Minibinder variants against the transcriptional activator PcaQ

The starting design was a 94-residue minibinder set against the Pca operon transcriptional activator PcaQ from Caballeronia sordidicola. All structures and effects on binding described here were predicted by computer, and none was measured at the bench.

Target: MIGRIPEREQAVGFTFEPLYHESQLFVVKKNHPILNGETFSLHNITDYPFVITGFQESIRQDVERFLAAQGIPLFEPTVAINNPDLGRNLLSKSDAIWCTPLGVVEQDIVAGTLVELPIDTSYLRATIGMTTRADQPLEGLNLAFAETIRVITQNLADTF

Starting binder: SIEKYFERFFKFLKNLVEIISPFSGFDGEDSEKKLKKIANKIYDQIKDSEEDKLVELPFKFKSKDGEINMILLRIFLDKEQVKILKKIYKKLNQ

Predicted starting complex, target first:
Amino acid sequence: MIGRIPEREQAVGFTFEPLYHESQLFVVKKNHPILNGETFSLHNITDYPFVITGFQESIRQDVERFLAAQGIPLFEPTVAINNPDLGRNLLSKSDAIWCTPLGVVEQDIVAGTLVELPIDTSYLRATIGMTTRADQPLEGLNLAFAETIRVITQNLADTF
Amino acid sequence: SIEKYFERFFKFLKNLVEIISPFSGFDGEDSEKKLKKIANKIYDQIKDSEEDKLVELPFKFKSKDGEINMILLRIFLDKEQVKILKKIYKKLNQ
């Protein structure tokens, strides 16, 4: 086939293997200050730090892009975690907002200890996958991501 | 507004240190020392910057059930926030 290939740089030499999809939402602790007004304002979320479930840069970028499409600038500060119990502890002891898959916090929402913010997250789904070059399995952004995970999973974190 | 942001930010950092300390077995070091270490690490990443900066601080600790927990603290600072944070840090450490 000879012709114009609009996605040639993206398609040639790269593979993407999706691992799974996650539906996400925003939750806060019961009685969080953001809930005290008569009307929820999305712009008030920038007053609070964020907790995000998952270490993948694609997850953070998806949340950042979603908020930017809503007119919300870069969120901060953020903490990425891998353990839901840590997320519950951070929210109970602070005014942080937690962006996480529904399945992680469904029971907390039913119990009323966490409250879902009224934000339409129907377009906030994360496809978690691996992008590699066909001739170089890990390179560039994907290598940087893999190195970050390797550093976190080894005892290098205690140097902080 | 910026002052309120940094007040919430430092309160969040203090709470983070208090939350992770019992899980990690850092029993010999108090929360104030750990917070100073975090502040020093933040400063070290921004001290030579005049631009927007993403500060990343990984932490690894073992929970009470023996499971290894990891967090990644990410702090994006625009160039104005970088300037102000440098001033605050220097004033507090002179």
């Amino acid at each position: 086939m000879i012709g114009r290939i609009p996605e040639r740089e993206q398609a040639v030499g790269f593979t993407f293997e999706p691992l799974y999809h996650e539906s996400q939402l925003f939750v806060v602790k019961k009685n969080h200050p953001i809930l005290n007004g008569e009307t929820f304002s999305l712009h008030n979320i920038t007053d609070y730090p964020f907790v995000i479930t998952g270490f993948q840069e694609s997850i953070r970028q998806d949340v950042e892009r979603f908020l930017a499409a809503q007119g919300i600038p870069l969120f901060e500060p953020t903490v990425a975690i891998n353990n839901p119990d840590l997320g519950r502890n951070l929210l109970s002891k602070s005014d942080a907002i937690w962006c996480t898959p529904l399945g992680v916090v469904e029971q907390d929402i039913v119990a009323g200890t966490l409250v879902e913010l009224p934000i339409d997250t129907s377009y906030l789904r994360a496809t978690i996958g691996m992008t590699t070059r066909a001739d170089q399995p890990l390179e560039g952004l994907n290598l940087a991501f893999a190195e970050t995970i390797r550093v976190i999973t080894q005892n290098l974190a205690d140097t902080f | 507004s910026i002052e309120k942001y940094f007040e919430r930010f430092f309160k969040f950092l203090k709470n983070l240190v208090e939350i992770i300390s019992p899980f990690s077995g850092f029993d010999g070091e108090d929360s104030e020392k750990k917070l100073k270490k975090i502040a020093n690490k933040i400063y070290d990443q921004i001290k030579d910057s005049e631009e927007d900066k993403l500060v990343e601080l990984p932490f690894k600790f073992k929970s009470k059930d023996g499971e290894i927990n990891m967090i990644l603290l990410r702090i994006f600072l625009d160039k104005e926030q970088v300037k102000i944070l440098k001033k605050i840090y220097k004033k507090l450490n002179q």

Strand 2 of the binder paired with a target strand, with backbone hydrogen bonds from binder L72 and R74 to target A80 and T78. Along helix 1, binder Y5, F9 and F12 covered target P49, E76, P77 and V79, while binder I19 rested against target N89, L90 and K93. Mutations always refer to the binder, and each variant was compared with the baseline, the best design up to that point.

1. F23E+K34Y. F23, in helix 1, had grazed target N89, and K34, in helix 2, had no lasting contact. The variant scored above the starting design and became the baseline. Neither new side chain held a steady contact. Binder N15 reached target S94 while binder I71 left target L86, changes that did not clearly explain the gain.

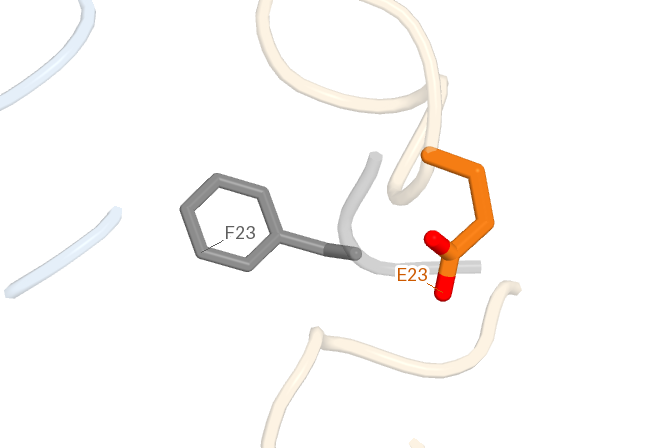
F23E, with the old binder overlaid on the new pose and no target residue near enough to draw; close-ups show old side chains in gray, new ones in orange and target residues in blue. The close-ups each come from a single predicted structure, whose polar contacts are dashed; the text follows the consensus of the predictions, so the two can differ.

2. F12Y+K37E. F12 had lain against target P49, P77 and V79, and K37, in helix 2, had brushed target F160. The pair was predicted to be damaging, and no reliable pose emerged. A hydroxyl may be unwelcome in that nonpolar patch, although the charge reversal could also have contributed.

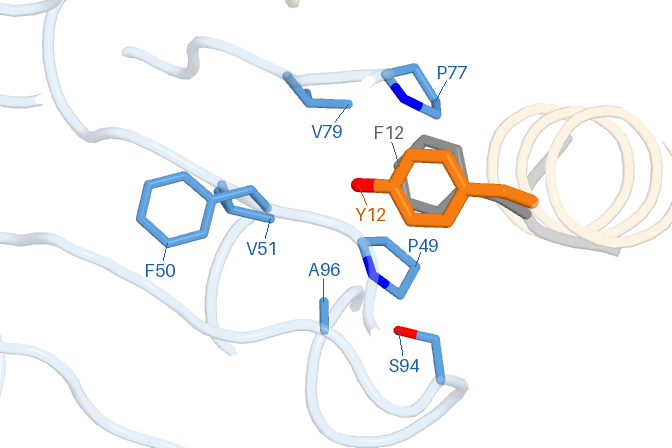
F12Y among target P49, P77 and V79.

3. Y34H+L72F. Y34 had been clear of the target, while L72 had touched target F55 and paired with target A80. The variant scored below the baseline and could not be placed with confidence. Phenylalanine may have crowded the paired strands.

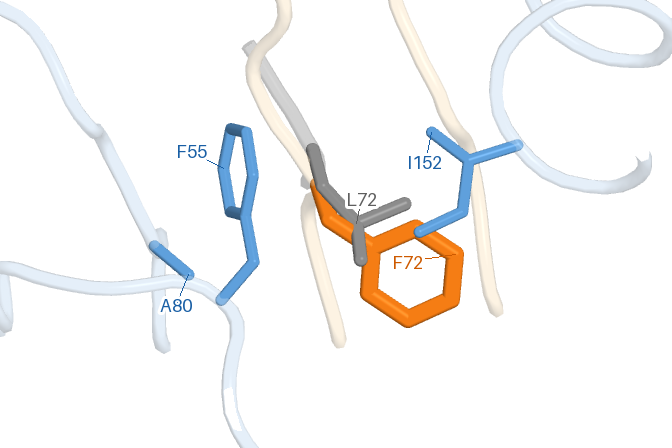
L72F near target F55 and A80.

4. L72H+F76K. L72 again started beside target F55 and A80, and F76, further along strand 2, had no steady contact in this baseline. The modelled interface improved, and both mutations were kept. H72 preserved the leucine's contacts. K76 formed a salt bridge with target E64 and a backbone hydrogen bond to target E76, despite lying near positive target R60. Lysine plausibly suited these acidic neighbours, though its effect was not isolated.

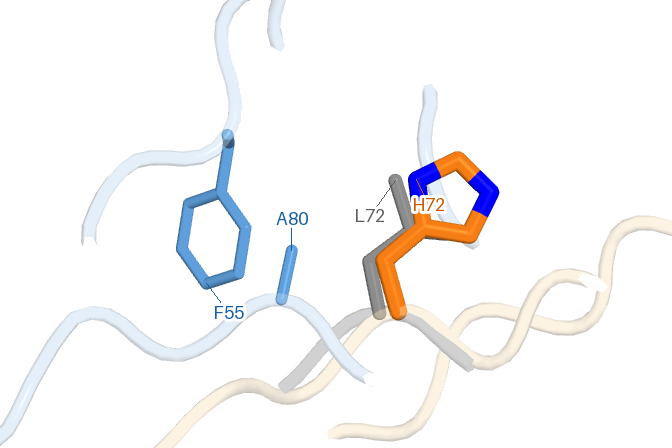
L72H beside target F55 and A80.

5. I19A+P58V. I19 had leaned on target N89, L90 and K93, whereas P58, in strand 1, had no partner. The changes were predicted to be tolerated, with about the same result, so the baseline stood. A19 lost target K93 but gained a backbone hydrogen bond to target N89, suggesting that a large side chain was dispensable there.

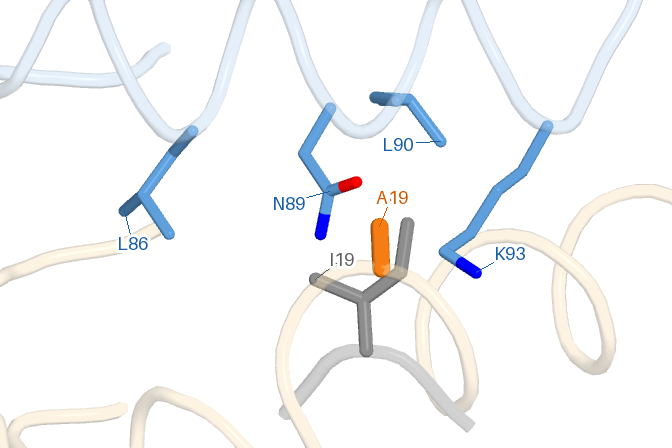
I19A facing target N89, L90 and K93.

6. N15Q+I19A+K60V. N15 had hydrogen-bonded to the backbone of target K93, I19 had met target N89, L90 and K93, and K60, in strand 1, had been free. This variant was predicted to bind more tightly and became the baseline. Q15 kept the hydrogen bond and nestled against target K93 and S94, A19 bonded to target N89 as in variant 5, and binder F12 and L16 reached target L90. Helix 1 appeared to sit more snugly. Since I19A had been neutral alongside P58V, the other mutations probably mattered.

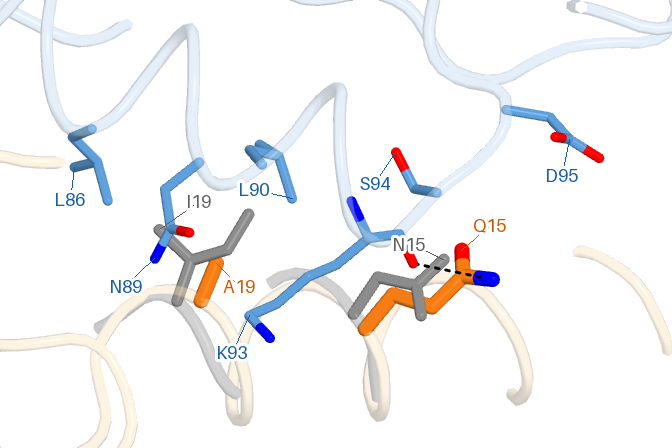
I19A and N15Q near target N89, L90, K93 and S94, with the old binder overlaid on the new pose.

7. Q15Y+H72W. Q15 had bonded to the backbone of target K93, and H72 had adjoined target F55 and A80. The mutations were predicted to diminish binding. Y15 lost the hydrogen bond, and in a shifted pose W72 reached target R8, which also lay near the like charge of binder R74. Either the lost bond or the added bulk could have been responsible.

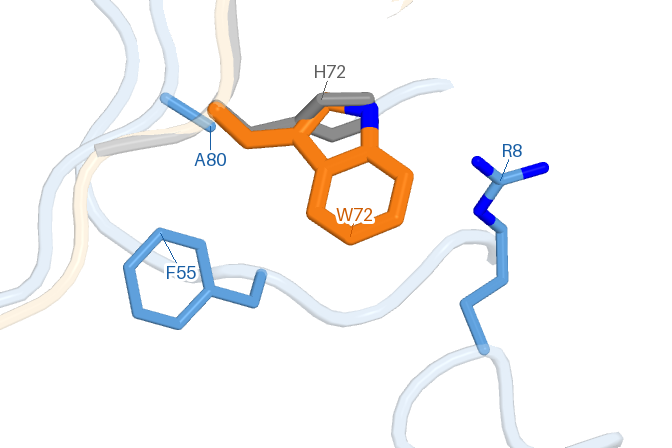
H72W with target R8, F55 and A80, the old binder overlaid on the new pose.

8. F9Y+A19I. F9 had only skimmed target P77, and A19 had engaged target N89 and L90. The modelled interface deteriorated. I19 regained target K93, but the binder moved, Y9 had no stable contact, and binder L16 left target L90. Isoleucine may have propped the helix away, though it had matched alanine in variant 5.

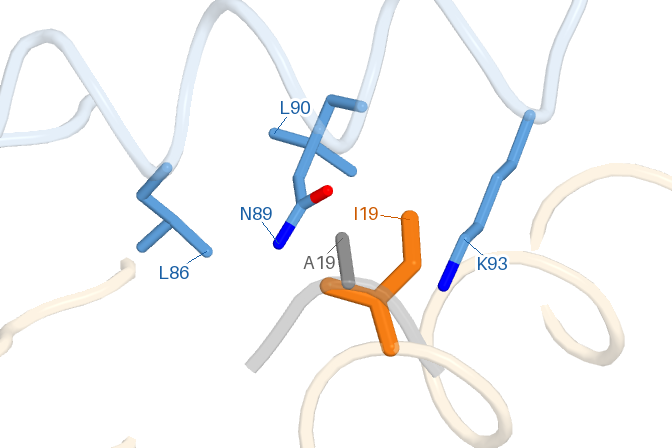
A19I against target N89, L90 and K93.

9. L16K+E56D+P58F. L16 had rested on target L90, while E56 and P58, in strand 1, had no steady partners. The variant scored far below the baseline, with no dependable pose. Forcing a charge against a leucine was a likely cause.

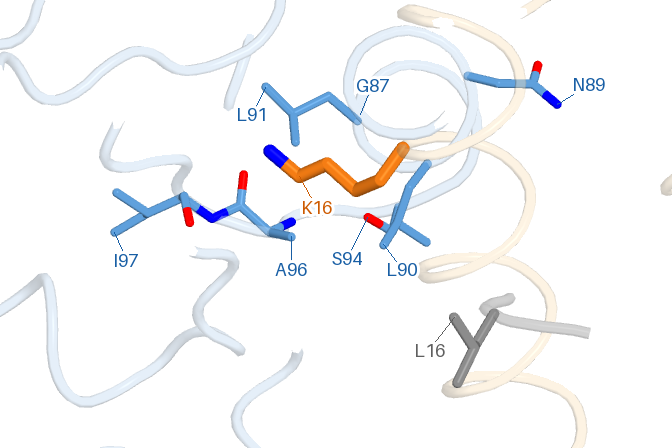
L16K near target L90, L91 and S94, with the variant overlaid on the earlier pose.

10. H72P+R74M. Both old residues had paired with the target strand, and R74 had also formed a salt bridge with target E57. The variant was predicted to bind much more weakly and found no convincing placement. Proline lacks the backbone NH used in strand pairing, and methionine cannot form a salt bridge, so both probably hurt.

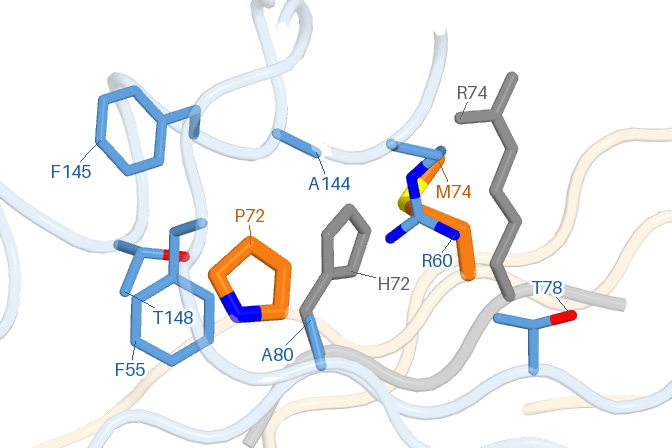
R74M and H72P near target F55, R60, T78 and A80, with the variant overlaid on the earlier pose.

11. F12L+M70N. F12 had spanned target P49, P77, V79 and L90, and M70, in strand 2, had touched target F55 and bonded through its backbone to target N82. The pair was predicted to be severely damaging. In a displaced pose, L12 reached only target Y48 and P49, and N70 kept only target F55. Leucine seemed unable to fill the ring's space.

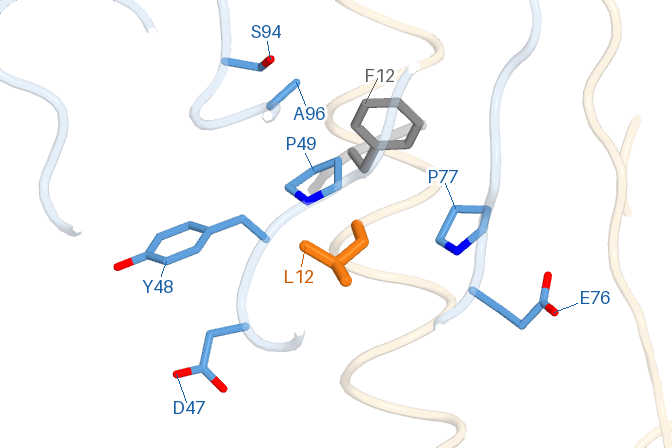
F12L near target Y48, P49 and P77.

12. A19L+S24A+I71D. A19 and S24, in helix 1, had both bonded to target N89, and I71, in strand 2, had covered target L86. The modelled interface deteriorated sharply. The binder shifted, both bonds to target N89 vanished, L19 touched only target K93, and D71 turned to target N83. Trading a hydrophobic contact for a charge may have compounded the lost bonds.

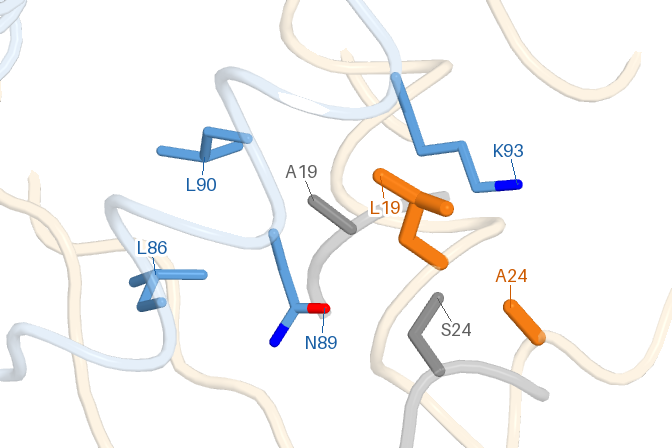
A19L and S24A near target L86, N89, L90 and K93.

13. F12M+I68V+M70L. F12 had filled the patch between target P49 and L90, and strand residues I68 and M70 had both made backbone bonds to target N82. The variant scored far below the baseline. The pose moved, those bonds disappeared, and M12 missed target V79 and L90. As in variant 11, losing the ring was a plausible cause.

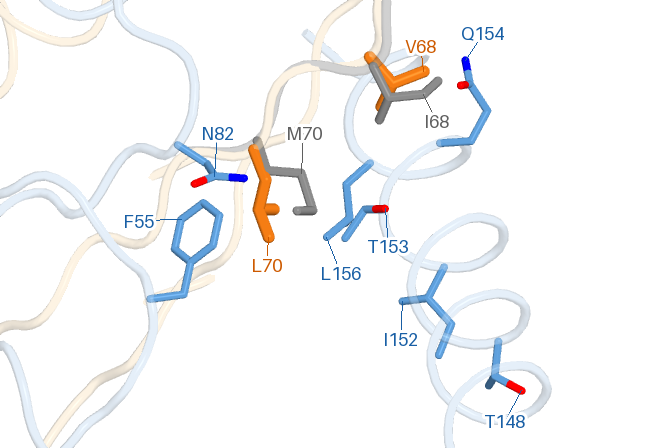
M70L and I68V near target F55 and N82.

14. Q15D+M70E. Q15 had contacted target K93 and S94, and M70 target F55 and N82. Predicted binding was essentially unchanged, and the baseline stayed. D15 retained only target S94, and E70 only target F55. The lost contacts thus seemed dispensable, which pointed further toward position 12 in variants 11 and 13.

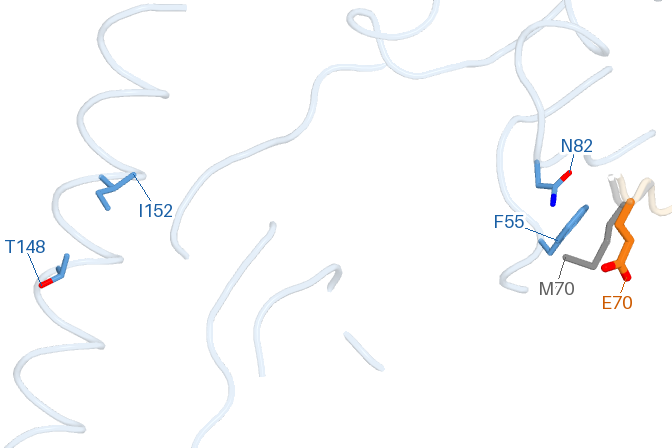
M70E beside target F55 and N82.

15. F26Y+H72T+L73V. Loop residue F26 had touched target L86, H72 had paired with target A80, and L73 had lightly met target P77, T78 and V79. The variant was predicted to bind more weakly. Y26 lost its contact, T72 kept target F55 but lost the backbone bond, and V73 made only glancing contacts in a shifted pose. Looser strand pairing may have been the cost.

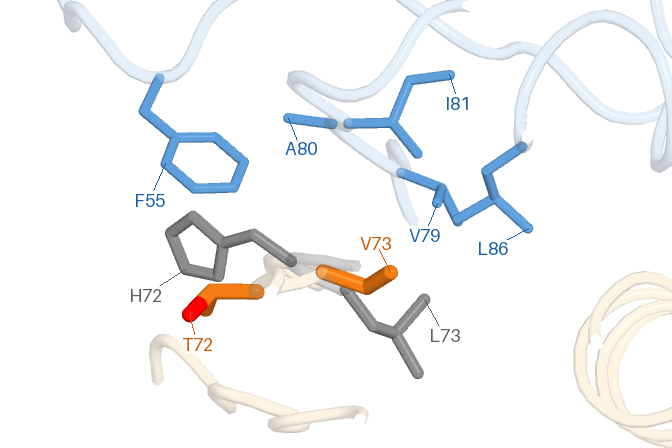
H72T and L73V along target F55, V79 and A80, with the old binder overlaid on the new pose.

16. R8Y+A19Y+S24E. R8, in helix 1, had formed a salt bridge with target D47, while A19 and S24 had bonded to target N89. The set was predicted to diminish binding greatly. Y8 met target D47, Y48 and F75, Y19 met target L86 and N89, and E24 had no partner. The new ring contacts apparently did not make up for the lost polar bonds.

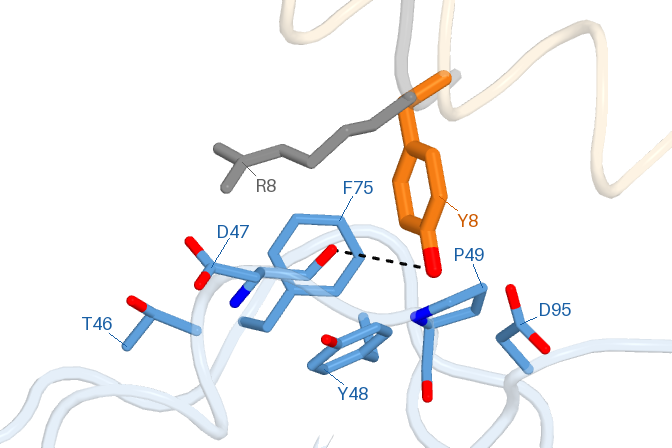
R8Y among target D47, Y48 and F75.

17. Q15R+L73V. Q15 had bonded to the backbone of target K93, and L73 had sat loosely along the target strand. The variant scored far below the baseline. R15 stayed against target K93 and S94 without the hydrogen bond, and V73 settled on target V79. Because D15 had lost that bond harmlessly, repulsion from target K93 was a likelier explanation, though L73V had also appeared in the weaker variant 15.

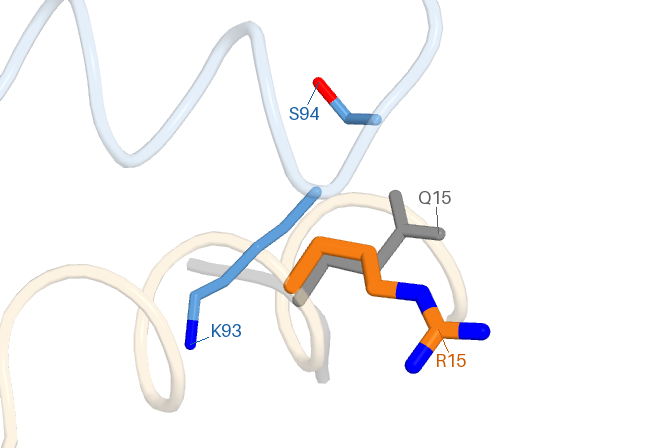
Q15R beside target K93 and S94, with the old binder overlaid on the new pose.

18. P22D+F59L. Neither P22, in helix 1, nor F59, in strand 1, had held a steady contact. The pair was predicted to boost binding and was kept. D22 formed a salt bridge with target K93, which binder E18 and A19 now also touched, while L59 stayed off the interface. Binder R8 stopped leaning on target D47, and binder A19 lost its bond to target N89. The new charge pair probably helped, and removing proline may have steadied the helix.

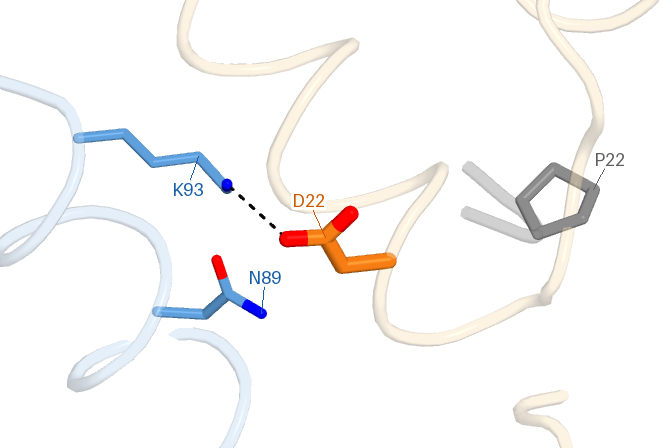
P22D near target N89 and K93, with the old binder overlaid on the new pose.

Variant 18 was the best overall, carrying N15Q, I19A, P22D, F23E, K34Y, F59L, K60V, L72H and F76K. It scored far above the starting design, with a confidently predicted interface.

Final binder: SIEKYFERFFKFLKQLVEAISDESGFDGEDSEKYLKKIANKIYDQIKDSEEDKLVELPLVFKSKDGEINMIHLRIKLDKEQVKILKKIYKKLNQ

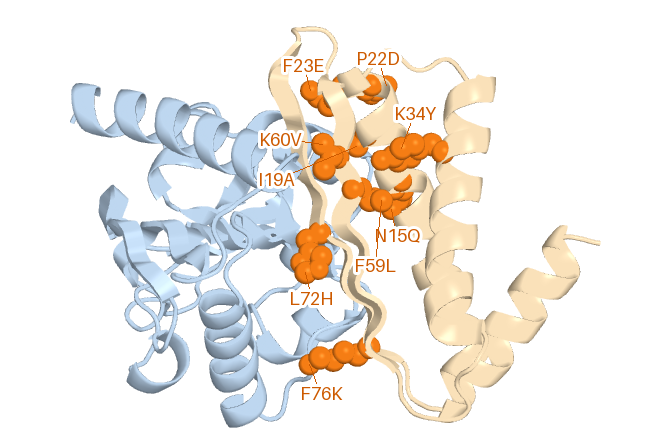
The final complex, with the target in pale blue, the binder in pale orange and side chains that differ from the start as orange spheres.

The predictions favored a binder that combined strand pairing with a close-lying helix. On the strand, that meant intact backbone bonds from positions 72 and 74 to target A80 and T78, histidine at 72 beside target F55, and positive side chains at 74 and 76 for target E57 and E64. A hydrophobic residue at 71 suited target L86, while position 70 accepted glutamate. On the helix, the predictions favored phenylalanine at 12 over target P49, P77, V79 and L90, leucine at 16, a small residue at 19, and glutamine at 15 with aspartate at 22 around target K93.

Variants fared worse when they replaced F12, put charges at 16 or 71, placed arginine at 15, enlarged position 19, shortened L73, or brought proline, threonine or a larger ring to 72. Because mutations always came in groups, each of these preferences remained an inference.